# Minibinder design against CyaY

The target is the iron-sulfur cluster assembly protein CyaY from Betaproteobacteria.

Target sequence: MQNPIEKIEDSEFKEFANLAIDKVEQALEKLFETTDFDVDTERQGSNVLNIKFPNNTVIVINLQTPLHELWLAAKEGGYHFRWAGTKASPLWLDTKTNEEFFTAVSRHISKQGGVNLTIN

Starting binder, 91 residues: MLTAEQILKIREILKLPPEEAVKKLKELSEEWKKEDPSLELVIKDYVDEEEDEEGNRAFNFVADIGNYNIIIIENISKDEDYKIAYLSELN

Modelled complex:
């Protein structure tokens, strides 16, 4: 059962997308605190999170406001997530596969970082 | 495998505007793959959205060349402009 899709403004999109990026940052910080996991992260303004892994690969997460999309650039390719949630229940789904954003990002970070990370 | 000289040339190209950088990368790949077929530019994502009525534009490019991965991202909006370019060695 899908939640109803709610139309949002650019400012609301930016707010919810930034909350998603914040959650990824928080998960990485927690993993660093509890394991030997060592990555370099950099936030560029509110719109971009760069994650650099010890194996010299990167992941970039960024906002694409005109499309209301959250983008994930990883070693395996580029992935684009559309807003599919509501104000009460945010949800980002891959535009091609309907994979949920945190599931996808958890998989790519885990592969490139050699860790077992789950972000909900 | 890319040589040191080839890596440095790609790094200079990545300083260019994204559309020009991708064009030059394609030209380099066509030249280099004549001697080493593994230097074909393998594009994994390429989005170049035209400027909308508000002047917003989005660009994303992910590709491999030899033993390297290239990521180029640019966003233009009335509140923020940014560009990121990475060249990362594949293991």
């Amino acid at each position: 059962m899908q939640n109803p899709i709610e139309k949002i403004e650019d400012s609301e999109f930016k707010e919810f997308a930034n909350l998603a990026i914040d959650k990824v940052e928080q998960a990485l910080e927690k993993l660093f605190e509890t394991t030997d996991f060592d990555v370099d992260t950099e936030r560029q303004g509110s719109n971009v999170l760069n994650i650099k892994f010890p194996n010299n690969t990167v992941i970039v997460i960024n906002l694409q406001t005109p499309l209301h999309e959250l983008w994930l650039a990883a070693k395996e390719g580029g992935y684009h997530f559309r807003w599919a949630g509501t104000k009460a229940s945010p949800l980002w789904l891959d535009t091609k596969t309907n994979e949920e954003f945190f599931t996808a990002v958890s998989r790519h970070i885990s592969k490139q970082g050699g860790v077992n990370l789950t972000i909900n | 495998m890319l040589t040191a000289e080839q890596i440095l040339k790609i790094r200079e190209i990545l300083k260019l505007p994204p559309e020009e950088a991708v064009k030059k990368l394609k030209e380099l790949s066509e030249e280099w793959k004549k001697e080493d077929p593994s230097l074909e530019l393998v594009i994994k994502d390429y989005v170049d959205e035209e400027e909308d009525e508000e002047g917003n534009r989005a660009f994303n490019f992910v590709a491999d060349i030899g033993n390297y991965n290239i990521i180029i991202i640019e966003n233009i909006s009335k509140d923020e402009d940014y560009k990121i370019a990475y060249l990362s060695e594949l293991n």

All structures and outcomes here come from computed predictions of the interface, not from measurements.

## Round 1: D48P + E80D

Judged against the starting design, D48P + E80D confers greatly improved predicted binding. Binder loop position 48 has no steady target contact before or after. In another loop, the shorter Asp80 keeps the hydrogen bond to target Asn47 but no longer packs against it. These contacts do not explain the gain. Both mutations carry forward.

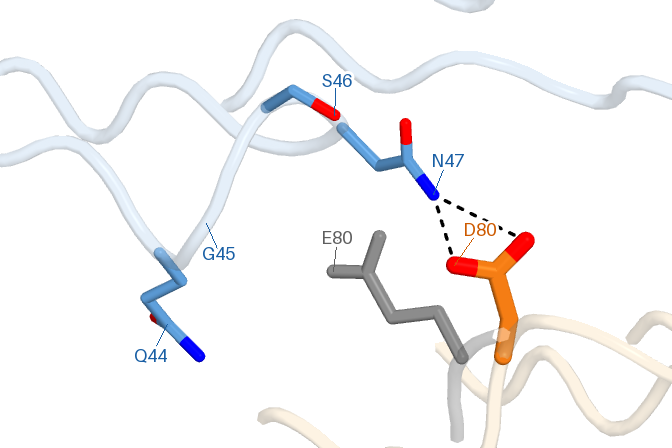
E80D near target Gln44 and Asn47, with the old side chain gray, the new one orange and target residues blue. The close-ups each come from a single predicted structure, whose polar contacts are dashed; the text goes by what most predictions agree on, which may be fewer bonds.

## Round 2: F59H + N75F

F59H + N75F sharply weakens predicted binding. The binder's Phe59, on strand 2, only grazes target Trp71, while its Asn75, on strand 3, hydrogen-bonds to target Gln64 and the Leu63 backbone. The variant cannot be placed reliably. A phenyl ring may crowd this polar spot, though His59 could also contribute.

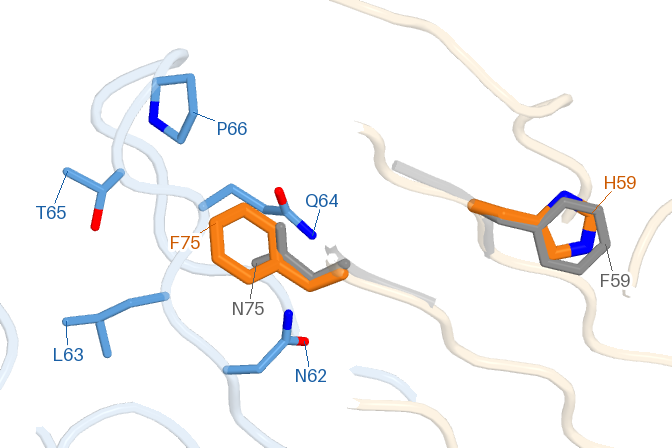
N75F and F59H overlaid on the parent pose, with target Asn62 through Pro66.

## Round 3: N75G

In the N75G variant, modelled binding is stronger than in the parent sequence. Glycine gives up both Asn75 hydrogen bonds, but the backbone of binder Glu74 gains one to target Gln64. Removing the side chain may let the strand settle closer, even though binder Asp79 now approaches the like-charged target Asp10. N75G is kept.

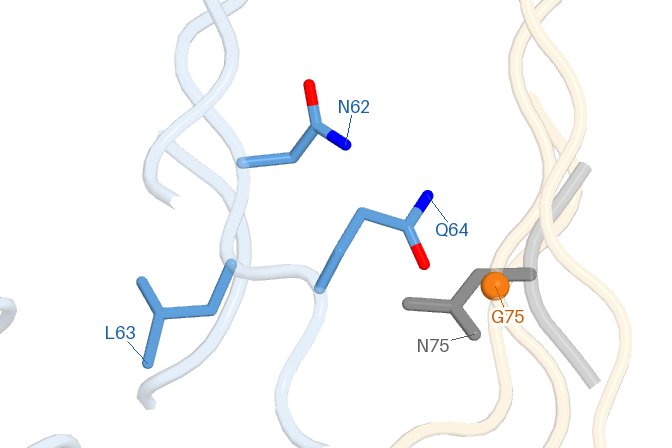
N75G beside target Asn62, Leu63 and Gln64.

## Round 4: N60E

Relative to the parent sequence, N60E confers greatly diminished predicted binding. Asn60, on binder strand 2, packs against target Trp71. With the longer, charged glutamate, the binder adopts a different pose in which position 60 has no steady partner. The contacts do not reveal why it moves.

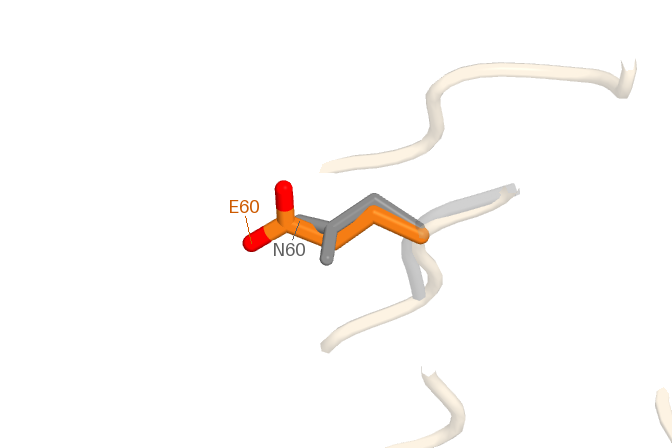
N60E, with the parent binder overlaid on the variant's pose.

## Round 5: D45L + E74A

D45L + E74A is predicted to weaken binding severely. Asp45, on binder strand 1, lies against target Gly77 and Gly78, and the variant has no dependable pose. Binder Glu74 bonds to target Gln64 through its backbone, which alanine retains, so leucine's bulk against the flat glycine stretch is a plausible but unproven cause.

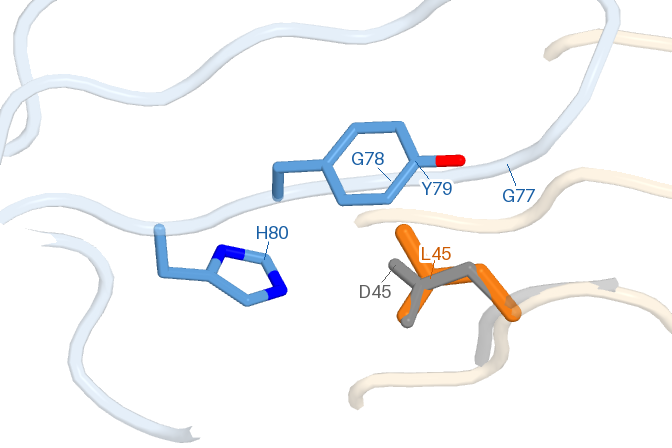
D45L overlaid on the parent pose, with target Gly77 through His80.

## Round 6: D45P + E89P

With D45P + E89P, computed binding is far weaker than in the parent sequence. Binder Asp45 rests on the target's glycine pair, and Glu89, on strand 4, brushes target Asn55 and Asn56. No convincing complex emerges. Proline lacks a backbone amide hydrogen and could distort either strand.

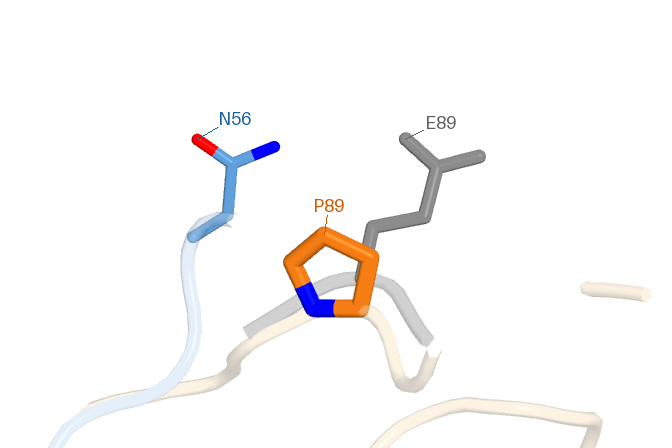
E89P overlaid on the parent pose, beside target Asn56.

## Round 7: D79G + Y82H

Against the parent sequence, D79G + Y82H confers much poorer predicted binding. Binder loop residue Asp79 forms a salt bridge with target Lys14. Tyr82, on strand 4, packs on target Asn47, Val48 and Asn62 and hydrogen-bonds to Asn62, Gln64 and the Leu63 backbone. The variant's placement is uncertain, perhaps because glycine removes the charge and histidine lacks tyrosine's reach.

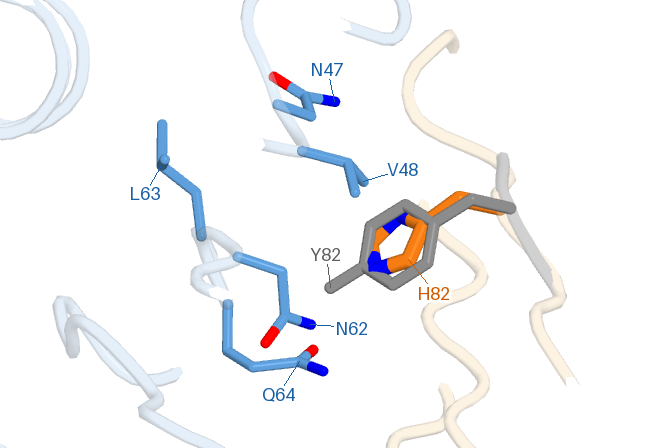
Y82H with target Asn47, Val48, Asn62, Leu63 and Gln64.

## Round 8: I84Y

I84Y greatly weakens modelled binding. Ile84, on binder strand 4, packs against target Gln44 and Val48, whereas the tyrosine variant finds no trustworthy pose. Because this mutation stands alone, it suggests that the site suits a compact aliphatic side chain better than a long aromatic one.

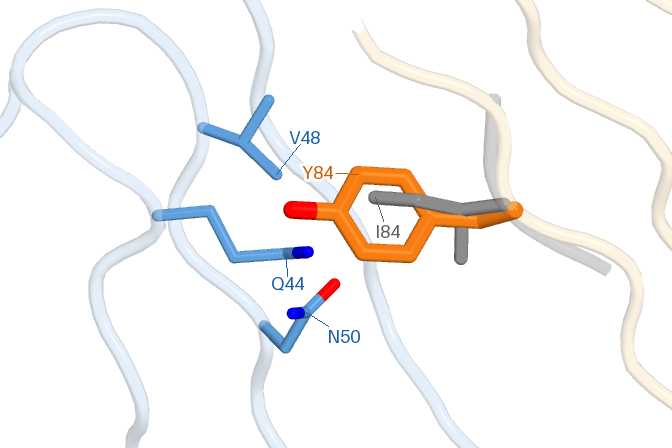
I84Y overlaid on the parent pose, with target Gln44, Val48 and Asn50.

## Round 9: N60L + D79E

The N60L + D79E variant is expected to bind far more weakly than the parent sequence. Binder Asn60 sits on target Trp71, and binder Asp79 pairs with target Lys14. The variant's pose is unresolved. Glutamate preserves the charge but may misplace it, while leucine removes a polar group; their effects cannot be separated.

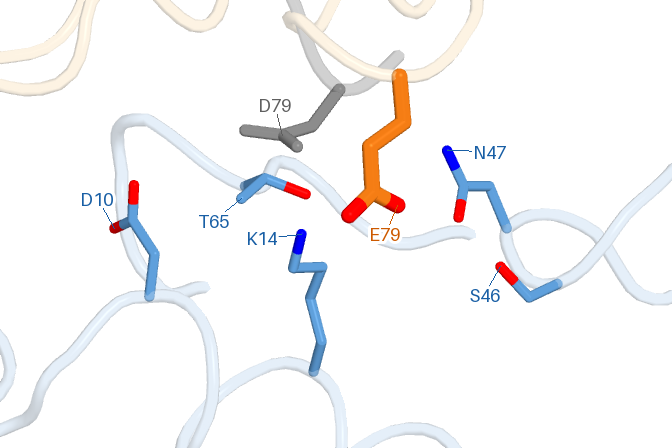
D79E overlaid on the parent pose, with target Asp10, Lys14, Asn47 and Thr65.

## Round 10: N60D + D80E

Compared with the parent sequence, N60D + D80E confers sharply reduced predicted binding. Binder Asp80 by now hydrogen-bonds to target Asn47 and to both the side chain and backbone of Thr65. The variant does not dock convincingly. A longer acid may overshoot that network, although the starting design accommodated Glu80, and the new charge beside target Trp71 may also matter.

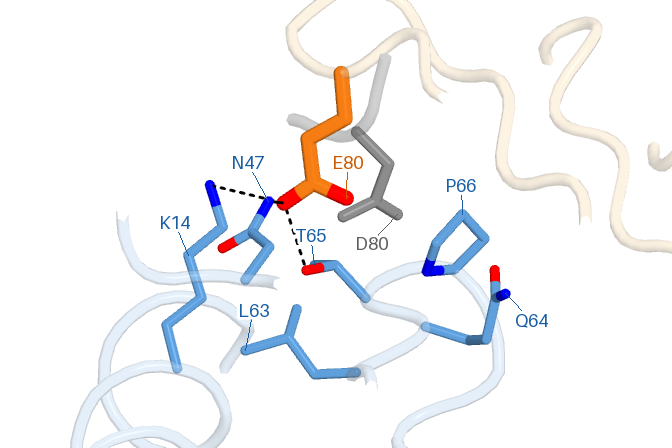
D80E with target Lys14, Asn47, Gln64 and Thr65.

## Round 11: N56W + N60T

N56W + N60T weakens predicted binding by a wide margin. Binder loop residue Asn56 packs on target Pro66, and binder Asn60 on target Trp71. Although tryptophan can stack against proline, the binder shifts to another pose and neither new side chain holds a steady contact.

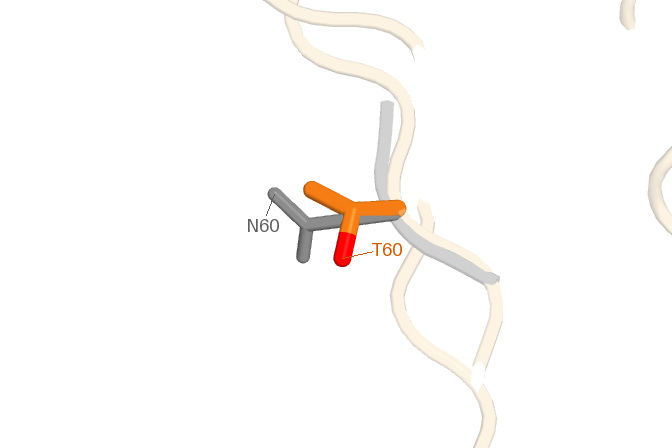
N60T, with the parent binder overlaid on the variant's pose.

## Round 12: N69D + Y82R

In the N69D + Y82R variant, modelled binding is much weaker than in the parent sequence. Asn69, on binder strand 3, hydrogen-bonds to the backbone of target Lys75, and binder Tyr82 nestles against target Val48 and Asn62. No reliable arrangement appears. Aspartate lacks asparagine's donor group and arginine lacks tyrosine's ring, so either could be responsible.

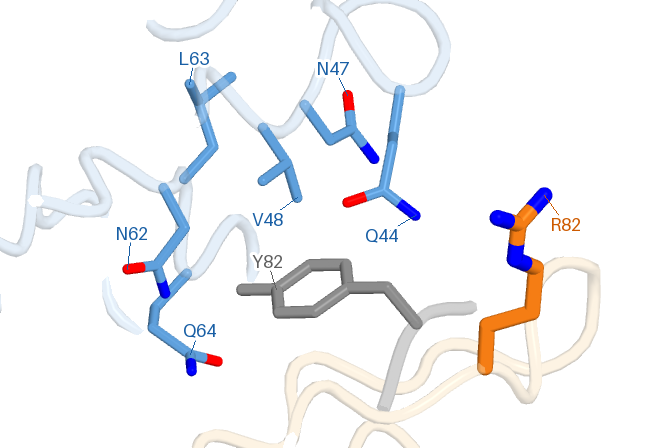
Y82R overlaid on the parent pose, with target Asn47, Val48, Asn62 and Gln64.

## Round 13: N60E + I73T

Judged against the parent sequence, N60E + I73T confers improved predicted binding. Binder Glu60 keeps the packing on target Trp71 and adds a hydrogen bond to target His80. On strand 3, Thr73 trades isoleucine's packing on target Val60 and Asn62 for a hydrogen bond to Asn62. Binder Ile71 gains contact with target Ala74, and binder Ile84 exchanges target Gln44 for Val60.

N60E alone fared much worse in round 4, so its value appears to depend on the smaller, polar Thr73. I73T is not tested alone. Both mutations carry forward.

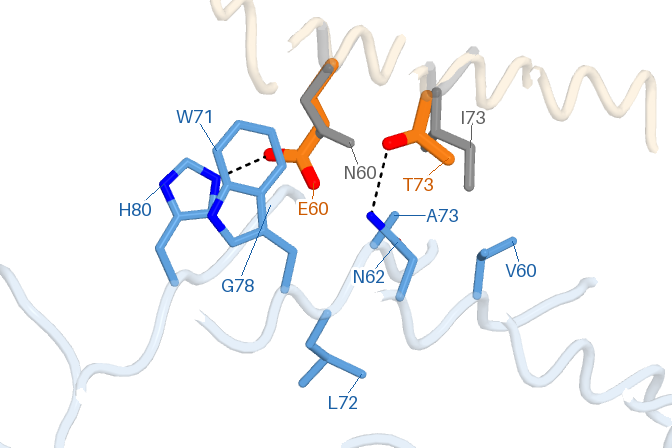
N60E and I73T with target Val60, Asn62, Trp71 and His80.

## Round 14: E60R + V62M

E60R + V62M drastically weakens computed binding. On binder strand 2, Glu60 engages target Trp71 and His80, while Val62 rests on target Gly77. The variant has no credible pose. Arginine reverses the charge facing the histidine, and methionine may be too long for the close fit against glycine.

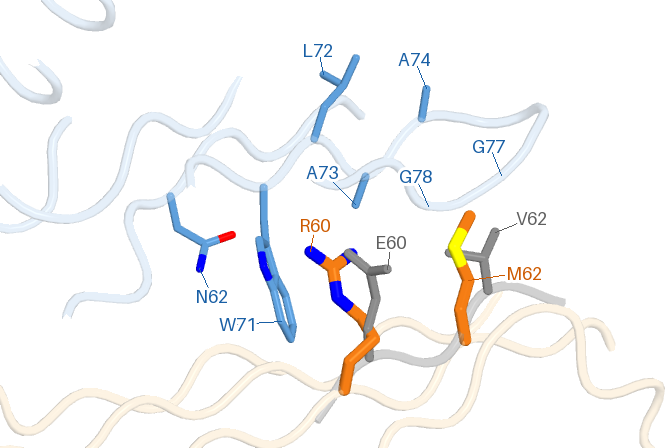
E60R and V62M with target Trp71, Ala73, Gly77 and Gly78.

## Round 15: N56V + S77M

With N56V + S77M, predicted binding is far weaker than in the parent sequence. Binder loop residues Asn56 and Ser77 both touch target Pro66. In the variant's altered pose, Val56 has no steady contact and Met77 just skims target Asn56. Added hydrophobicity does not appear to secure the contact with proline.

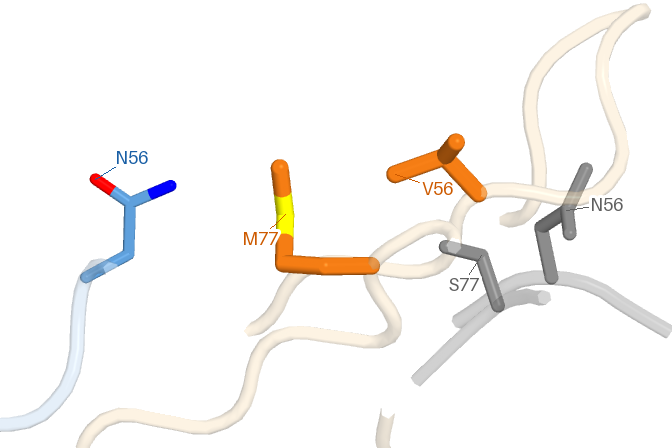
S77M and N56V near target Asn56, with the parent binder overlaid on the variant's pose.

## Round 16: A58Q + T73Y

Relative to the parent sequence, A58Q + T73Y confers greatly diminished modelled binding. Ala58, on binder strand 2, packs on target Trp71, and binder Thr73 bonds to target Asn62. The binder repositions, and neither replacement stays in contact. Both are much larger, suggesting little spare room at one or both sites.

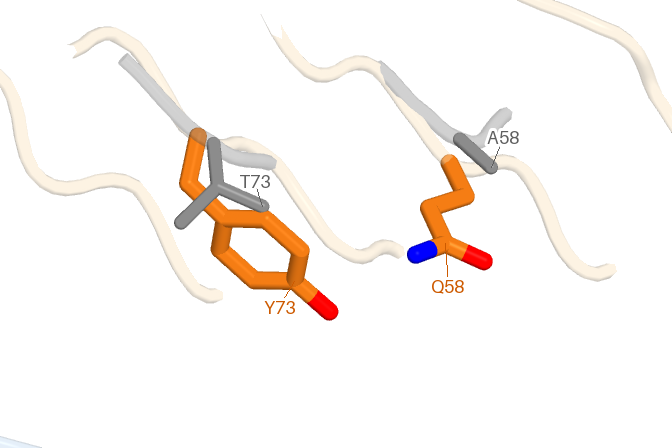
T73Y and A58Q, with the parent binder overlaid on the variant's pose.

## Round 17: L39K + V47D

L39K + V47D is expected to weaken binding greatly. Binder loop residue Leu39 has no steady target contact, while Val47, on strand 1, packs on target Trp71. The variant cannot be positioned with confidence. Burying a carboxylate against the indole ring is probably costly, though Lys39 could disturb the binder's own fold.

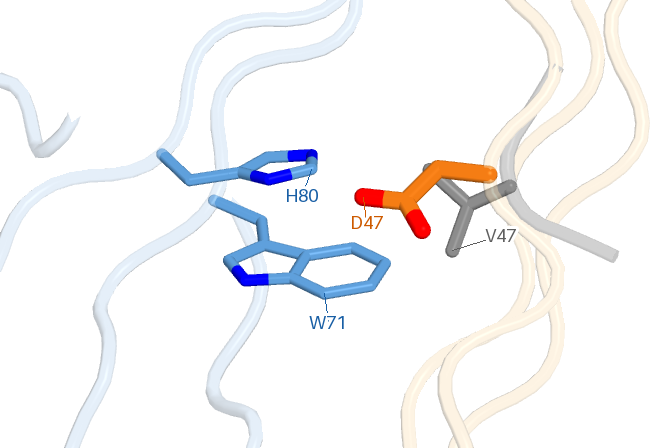
V47D overlaid on the parent pose, with target Trp71 and His80.

## Round 18: N56E + K78L

In the N56E + K78L variant, computed binding is much weaker than in the parent sequence. Binder Glu56 still packs on target Pro66, but loop residue Leu78 loses lysine's slight contact with target Asp10. Binder Thr73 loses its hydrogen bond to target Asn62, and the binder's Asp79 backbone loses its bond to target Asn47. These losses, or the extra negative charge, may account for the drop.

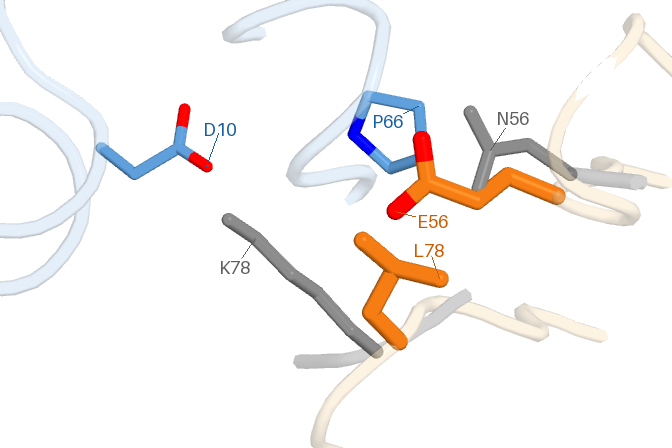
N56E and K78L with target Asp10 and Pro66.

## Round 19: N91Y

Against the parent sequence, N91Y confers far poorer predicted binding. The binder's C-terminal Asn91 lightly touches target Asn55 and Asn56, whereas tyrosine finds no steady partner. Binder Ile71 also loses its packing on target Val58. Such modest contact changes do not fully explain so large a decline.

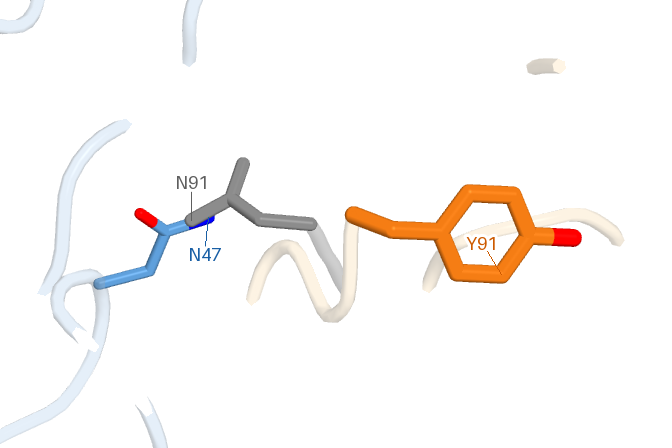
N91Y near target Asn47, with the parent binder overlaid on the variant's pose.

## The resulting design

The best design comes from round 13 and carries D48P + N60E + I73T + N75G + E80D. Its interface is modelled confidently, and its predicted binding is far better than the starting design's.

Final sequence: MLTAEQILKIREILKLPPEEAVKKLKELSEEWKKEDPSLELVIKDYVPEEEDEEGNRAFEFVADIGNYNIIITEGISKDDDYKIAYLSELN

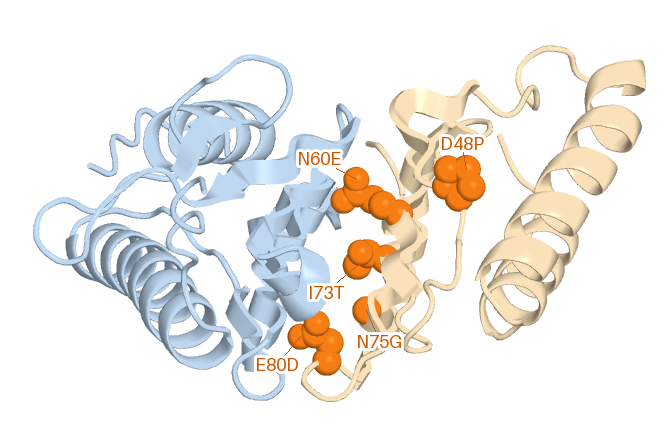
The final complex, with the target pale blue, the binder pale orange and side chains that differ from the start as orange spheres.

## What the predictions favor against CyaY

The predictions favor compact side chains lying against the target's strands. Binder Val47, Ala58 and Glu60 cover target Trp71, with Glu60 also bonding to target His80. Binder Asp45 and Val62 fit against the target's Gly77 and Gly78 stretch. The aliphatic binder residues Ile71 and Ile84, together with Tyr86, cover target Val48, Val58, Val60 and Ala73.

Around target Asn62 and Gln64, the preferred binder has a small hydroxyl residue at 73, paired with Glu60, along with glycine at 75 and tyrosine at 82 for both packing and hydrogen bonds. Short acids at binder positions 79 and 80 meet target Lys14, Asn47 and Thr65, and binder Asn69 bonds to the target's Lys75 backbone.

The predictions disfavor tyrosine at binder positions 84 and 91, and glutamate at 60 while Ile73 remains. Bulk at 58, 62, 73 or 75, charge at 47, proline in the strands and replacement of Asn56 or Tyr82 also look risky, although that evidence comes from paired mutations.